Substitutions in a nanobody against a bacterial acylphosphatase

The target was a bacterial acylphosphatase, with this sequence: MTERQRRYFLVAGRVQGVGFRYFTRATACELGLGGFVRNRPDGLVEIEVEGEVVAMGEFEKAVRKGPPGARVETFTTEPRPLAASSPREFTIAV

The starting nanobody, numbered sequentially along its chain, was: QVQLVESGGGLVQPGGSLRLSCAASGFTSGIIAMGWYRQAPGKQRELVARFFKNGSTNYADSVKGRFTISGDNAKNTVYLQMNSLKPEDTAVYYCNADKGGGLDPGDEGKYWGQGTQVTVSS

Structure prediction before any mutation:
Amino acid sequence: MTERQRRYFLVAGRVQGVGFRYFTRATACELGLGGFVRNRPDGLVEIEVEGEVVAMGEFEKAVRKGPPGARVETFTTEPRPLAASSPREFTIAV
Amino acid sequence: QVQLVESGGGLVQPGGSLRLSCAASGFTSGIIAMGWYRQAPGKQRELVARFFKNGSTNYADSVKGRFTISGDNAKNTVYLQMNSLKPEDTAVYYCNADKGGGLDPGDEGKYWGQGTQVTVSS
């Protein structure tokens, strides 16, 4: 009935120190998605997110736009296998 | 495991050109970016250029307009065309492949070549 997917996103631009991770978590929580968002030492933000495909589409749309303080210059994605257990939470990881 | 094979380094005069190549082999599924870093004696390793799977590119300010990165996703290969070389470009150039962080917090998604020496001197 409900199709699920998992995807990885790698985001470049002015994306650290601008509320991007909090925006991403809030968006995922609103859409019922699980996974994580993480700042990388090289200035990129990476996201792994899993859930229902319609919600995943809305998530991607929102994150491509980003919060008002961010500027998303590159947005690259890769499919991933579904997790063994469906994640119930979306976290800001270290 | 990803294996990276670099080639194309050498000695050139100031103003000269070199073209570096790097091919990834092994378990290359999930590579989302490839690129080049460099390390000069006494300095930290720094990004030179990055080629994302979607075709976007990213350059250090010091090389913009002089260096061009390109890639062939089907071959998991990136190329760095280095023009107008300066003595300041002298360094070991390392190829990098990036699969992202995955579920573990470690740095297991990043792979490095052994490096190729570029020397710009008269």
């Amino acid at each position: 009935m409900t199709e699920r997917q998992r995807r990885y996103f790698l985001v470049a631009g002015r994306v650290q120190g601008v509320g991007f991770r909090y925006f991403t978590r809030a968006t995922a929580c609103e859409l019922g998605l699980g996974g994580f968002v993480r700042n990388r030492p090289d200035g990129l933000v990476e996201i792994e997110v899993e859930g229902e495909v319609v919600a995943m589409g809305e998530f991607e749309k929102a994150v491509r736009k980003g919060p008002p303080g961010a500027r998303v210059e590159t947005f690259t994605t890769e499919p991933r296998p579904l997790a063994a257990s469906s994640p119930r939470e979306f976290t800001i990881a270290v | 495991q990803v294996q990276l094979v670099e080639s194309g380094g050498g000695l050139v005069q100031p103003g000269g050109s070199l073209r570096l190549s790097c091919a990834a082999s092994g378990f290359t599924s999930g590579i989302i970016a490839m690129g080049w870093y460099r390390q000069a004696p006494g300095k930290q390793r720094e990004l030179v250029a990055r080629f994302f799977k979607n075709g976007s590119t990213n350059y250090a300010d010091s090389v913009k307009g002089r260096f061009t990165i390109s890639g062939d996703n089907a071959k998991n290969t990136v190329y760095l065309q280095m023009n107008s070389l300066k003595p300041e470009d002298t360094a070991v150039y390392y190829c990098n492949a990036d699969k992202g962080g995955g579920l573990d917090p470690g740095d297991e998604g990043k792979y490095w070549g052994q490096g190729t020496q570029v020397t710009v001197s008269s």

Every structure and every effect on binding described here was predicted by computer, not measured.

We began with G30Y and K53H in the binder's CDR1 and CDR2, plus G102D in CDR3, a combination the calculation strongly disfavored. K53 had formed a salt bridge with target E78, and G102 had grazed target E48, which might repel an aspartate. No reliable complex emerged to test that idea.

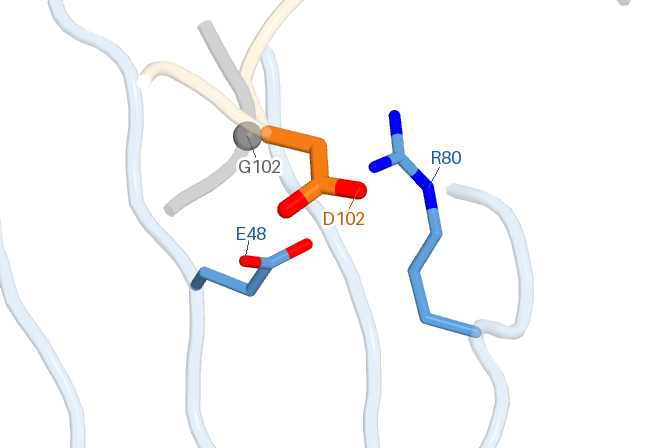
G102D near target E48 and R80, with the old side chain gray, the new one orange and target residues blue. These views use one predicted model apiece and draw its polar contacts as dashes; some don't hold up in repeat predictions, and the text doesn't count them.

For F52Q with G102N, the predicted effect was strongly negative. F52 had rested against target L10, L44 and T74, a largely nonpolar patch that a glutamine probably suits less well. The model could not place this variant with confidence.

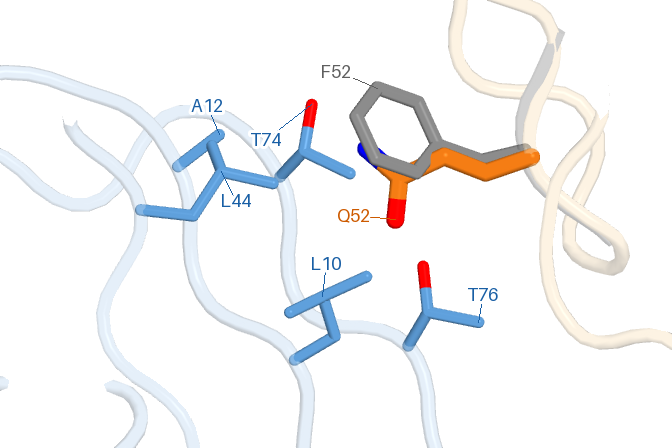
F52Q, overlaid on the earlier pose, with target L10, L44 and T74.

I32Q, G102F and K110E together were expected to hurt badly, and left the binding mode uncertain. I32 had nestled against target Y8, L10 and T76 through E78. Losing that hydrophobic contact may have outweighed any relief from removing K110's positive charge near target R40.

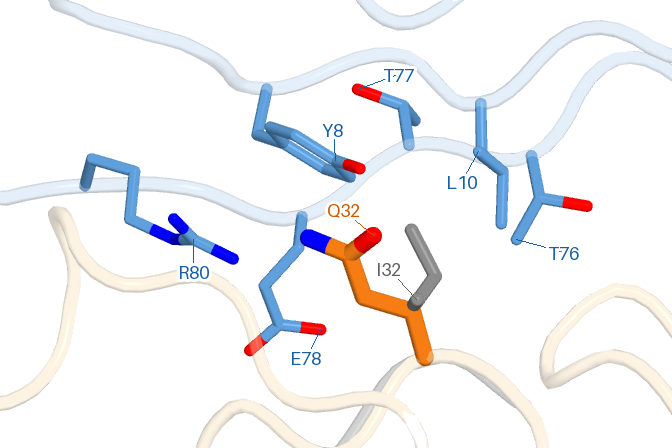
I32Q, overlaid on the earlier pose, with target Y8, L10 and T76 through E78.

The calculation favored L103A with E108Y, both in CDR3, and this variant became the working design. Neither original residue had held a steady contact. Now A103 brushed target F36 and R38, Y108 lay against target R40 and P41, and the binder's F52 reached target T76. The tyrosine's broad ring plausibly helped, though the substitutions were not tested separately.

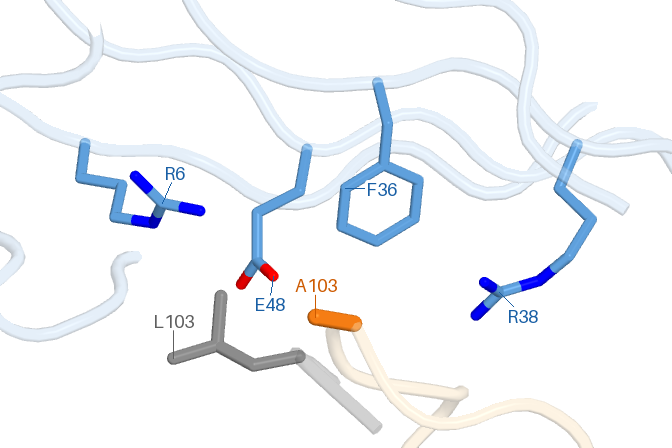
L103A beside target F36, R38 and E48.

R50K with G100T was heavily disfavored, yielding no trustworthy pose. R50 had paired with target D42, and lysine keeps the charge but changes the reach and hydrogen-bonding geometry. G100 had sat near target Y8, R40, E46 and R80, where a branched side chain might not fit.

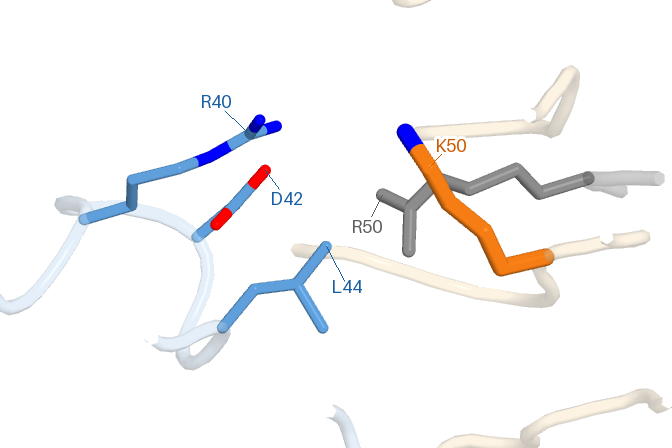
R50K near target R40, D42 and L44.

G101Y, A103S and D104P left the prediction essentially unchanged, so we kept the working design. Y101 retained the backbone hydrogen bond to target E46, packed against that residue and added a backbone bond to target Y8, while Y108 reached target R80. However, S103 and P104 made no steady contact, and G102 lost its backbone bond to target R38. Gains and losses may have cancelled.

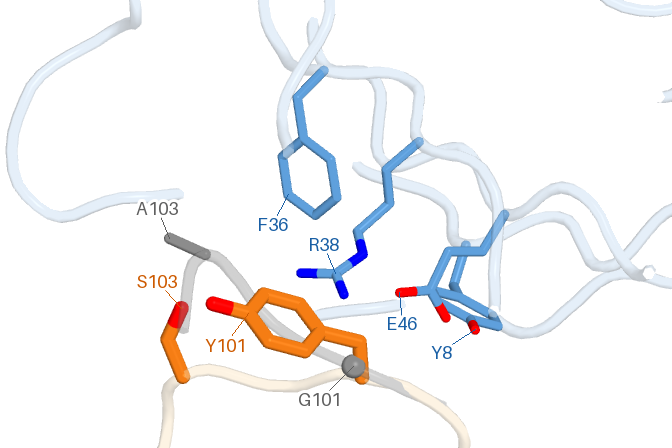
G101Y and A103S with target Y8, F36, R38 and E46.

S56N, K99S and P105Y had a large negative predicted effect. S56 had touched target T74, the K99 backbone had bonded to target R80, and P105 had skimmed target R38 and V94. With no dependable new structure, those contacts do not explain the result.

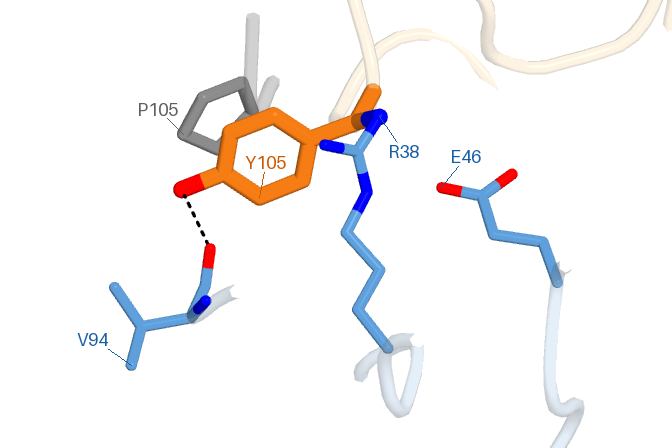
P105Y near target R38, E46 and V94.

A103L and Y108E restored the starting residues, alongside P105L, and this variant was expected to hurt. L103 did pack against target F36, but E108 gave up the tyrosine's contacts with target R40 and P41, L105 found no steady partner, and G102 lost its backbone bond to target R38. This was consistent with a useful role for Y108.

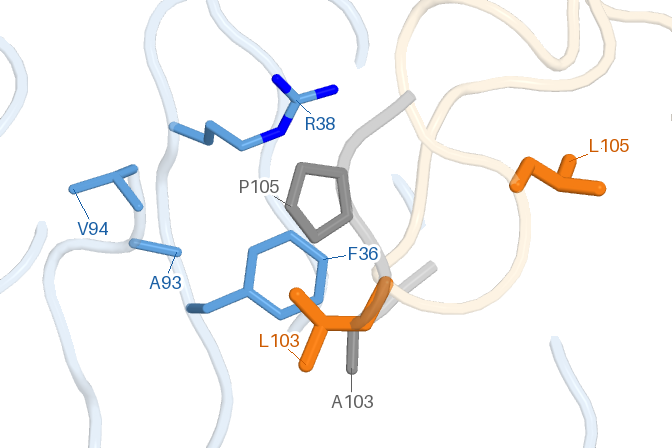
A103L and P105L with target F36, R38, A93 and V94.

I31M, G101S and A103W were strongly favored, and all were carried into the working design. M31, like the isoleucine, only grazed target E78. S101 kept the backbone bond to target E46, added another to target R80, and used its hydroxyl to bond with target R38 and E46. W103 packed against target F36 and P87, where alanine had made only glancing contact, and its backbone bonded to target E48. The binder's D104 gained a salt bridge with target R6 and Y108 met target R80, although G102 lost its bond to target R38. CDR3 appeared more firmly anchored.

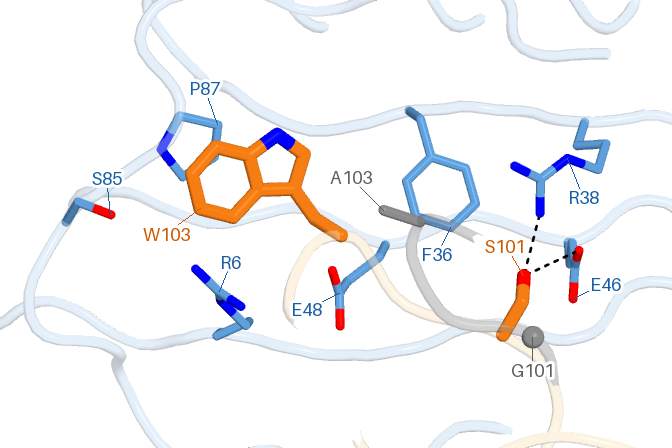
G101S and A103W among target F36, R38, E46, E48 and P87.

The predicted effect of F52A, G100N and S101I was strongly negative, with no convincing pose. Alanine removed the ring that had covered target L10, L44, T74 and T76, and isoleucine removed the hydroxyl at 101. Either loss, or crowding at 100, could have been responsible.

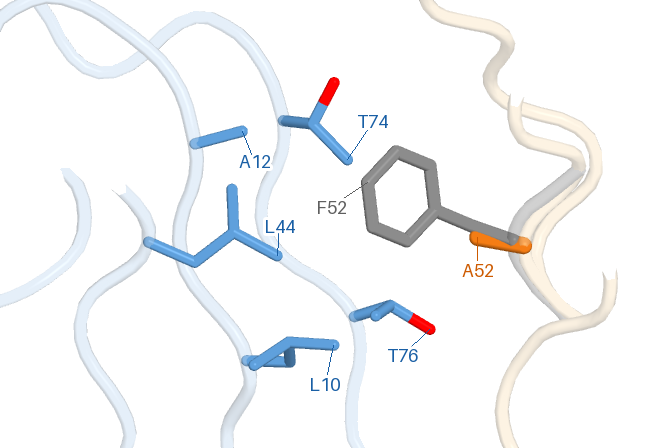
F52A, overlaid on the earlier pose, with target L10, L44, T74 and T76.

W103D alone was expected to hurt greatly. Packing against target F36 and P87 disappeared, and the aspartate sat near the like-charged target E48. S101 lost its backbone bond to target R80, D104 lost its salt bridge, and Y108 shifted back to target R40 and P41. The tryptophan therefore seemed to support the surrounding loop too.

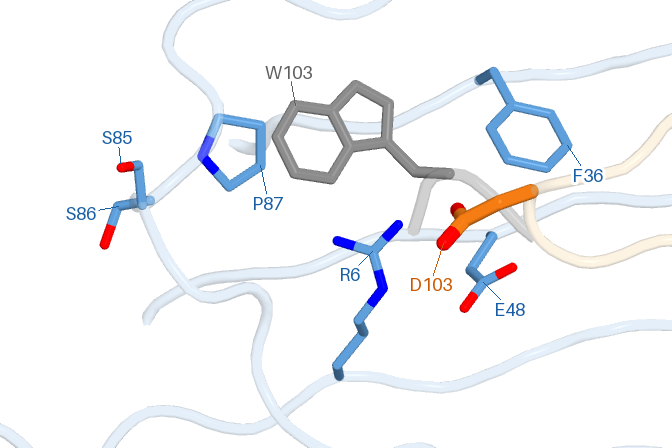
W103D near target F36, E48 and P87.

The calculation strongly disfavored I32D with R50I and settled on no reliable arrangement. This pair put a charge where I32 had packed against target Y8 and L10, and removed the charge that had paired R50 with target D42. Both changes looked chemically mismatched.

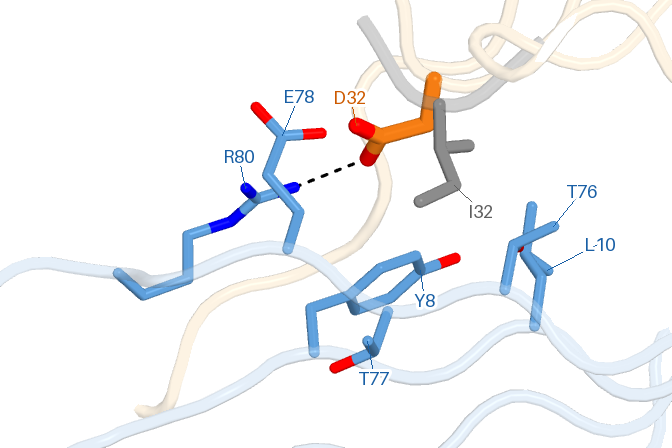
I32D beside target Y8, L10 and E78.

For K53S, the predicted effect was positive, and the serine joined the working design. The lysine's packing and salt bridge with target E78 gave way to a hydrogen bond, while the neighboring N54 gained a hydrogen bond to target T76. Perhaps the shorter side chain let CDR2 sit more comfortably against this strand. A salt bridge is not automatically the best option.

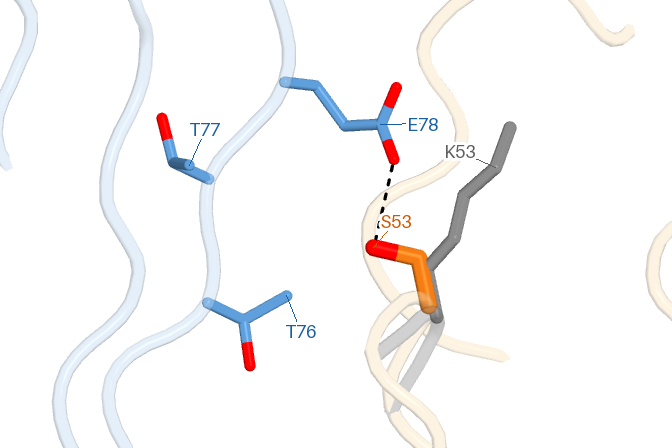
K53S beside target T76, T77 and E78.

Reverting with S101G was sharply disfavored. Glycine kept the backbone bond to target E46 but lost the hydroxyl's bond to it and the backbone bond to target R80. Although G30 gained a backbone bond to target R80, the binder's N54, S56 and W103 all lost contacts. This isolated the serine's value and suggested that it steadied distant parts of the interface.

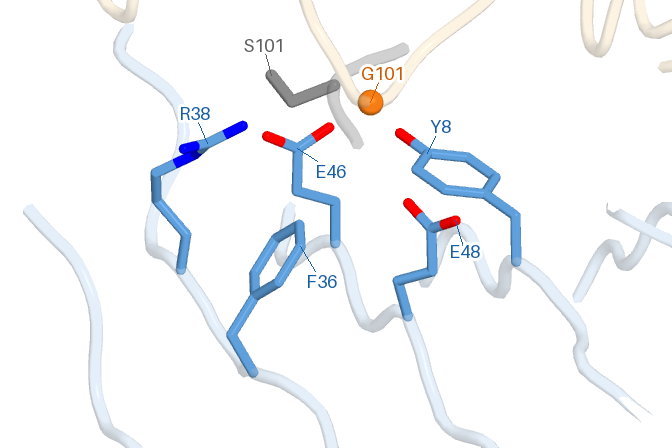
S101G with target R38, E46 and E48.

G102P was expected to do considerable harm. Glycine had only brushed target F36, E48 and R80, and proline actually gained a backbone bond to target R38. But S101 and W103 lost their backbone bonds to target R80 and E48, and N54 lost its bond to target T76. The rigid proline probably distorted the loop between its anchors.

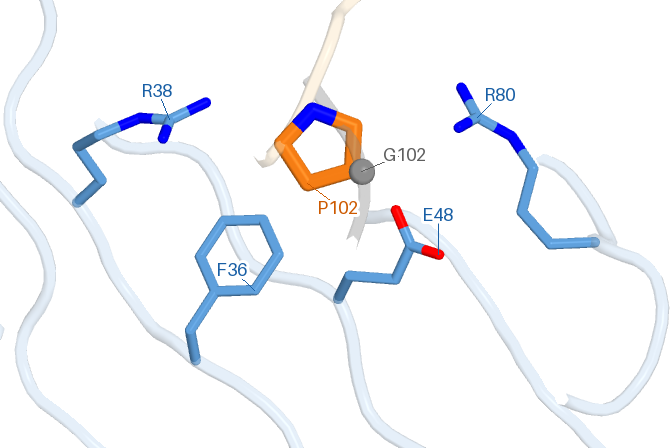
G102P with target F36, R38, E48 and R80.

D104G also had a large negative predicted effect. The salt bridge with target R6 vanished, glycine made no steady contact, and N54 again lost its bond to target T76. The aspartate had been dispensable in the earlier variant carrying D104P, before this bridge formed, so its value apparently depended on its surroundings.

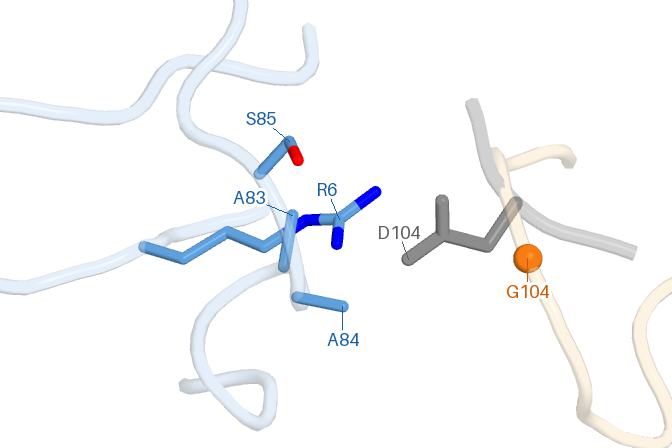
D104G near target R6, A83 and S85.

F52H with N54L was strongly disfavored, and its placement was uncertain. Histidine offered a smaller, more polar ring to the patch around target L10 and L44. Leucine lacked the amide with which N54 had bonded to target T76 and the backbone of target F75. Their shares of the loss could not be separated.

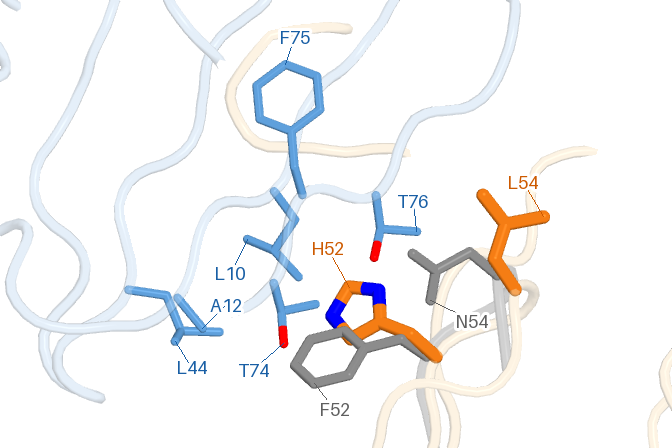
F52H and N54L, overlaid on the earlier pose, with target L10, L44, F75 and T76.

I32Q with S56L was expected to hurt severely, again without a credible pose. Glutamine brought polarity to the site against target Y8 and L10, and leucine added bulk where S56 had touched target T74. Every replacement of I32 had fared poorly, though always in company.

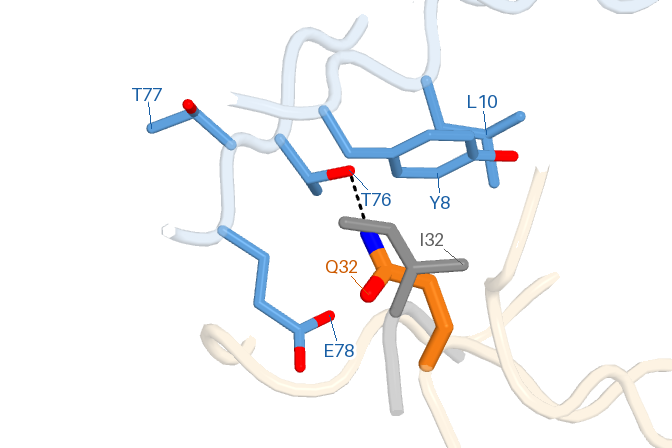
I32Q beside target Y8, L10 and T76 through E78.

For K99E, S101L and W103N, the predicted effect was strongly negative, and no dependable complex formed. The charge was reversed where K99's backbone had bonded to target R80. More tellingly, the hydroxyl facing target E46 and the ring against target F36 and P87 were both gone, and removing either had already been costly.

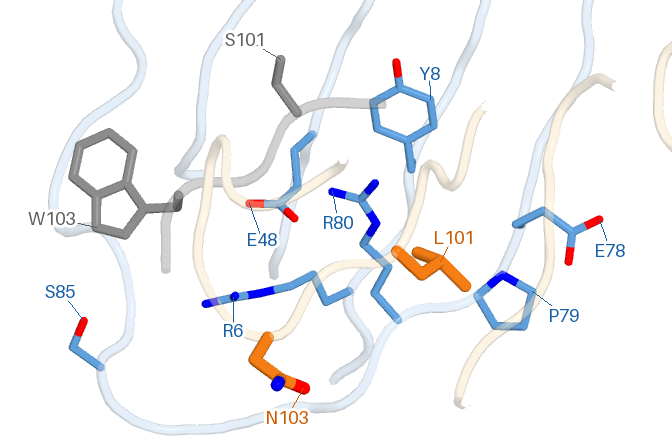
S101L and W103N, overlaid on the earlier pose, with target R6, Y8, E48 and R80.

The best design overall carried I31M, K53S, G101S, L103W and E108Y. It had a confidently modelled interface and was strongly favored over the start. Its sequence was: QVQLVESGGGLVQPGGSLRLSCAASGFTSGMIAMGWYRQAPGKQRELVARFFSNGSTNYADSVKGRFTISGDNAKNTVYLQMNSLKPEDTAVYYCNADKGSGWDPGDYGKYWGQGTQVTVSS

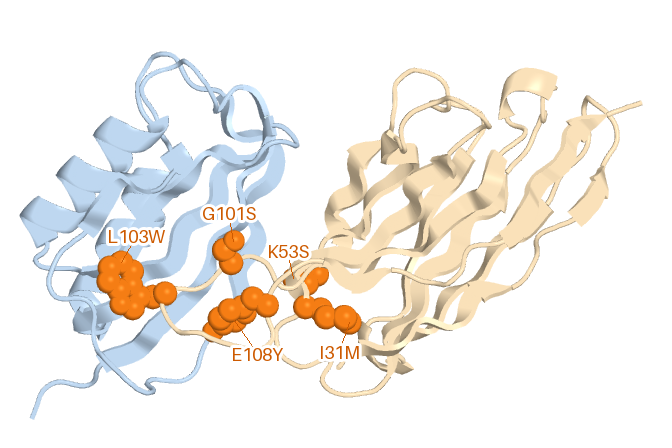
The final complex, with the target pale blue, the binder pale orange and side chains that differ from the start as orange spheres.

So what did this target want? The clearest evidence came from single substitutions. In CDR3, the predictions favored a serine at 101 to bond with target E46, glycine over proline at 102, a large aromatic at 103 against target F36 and P87, and an aspartate at 104 for target R6. In CDR2, they preferred serine to lysine at 53, opposite target E78.

With less certainty, since these positions changed only in combinations, they favored hydrophobic I32 and F52 over the strands around target L10, R50 for target D42, a hydrogen-bonding N54 beside target F75 and T76, and Y108 against target R80. They argued against polar replacements on that hydrophobic patch, a negative charge near target E48, and proline between the CDR3 anchors.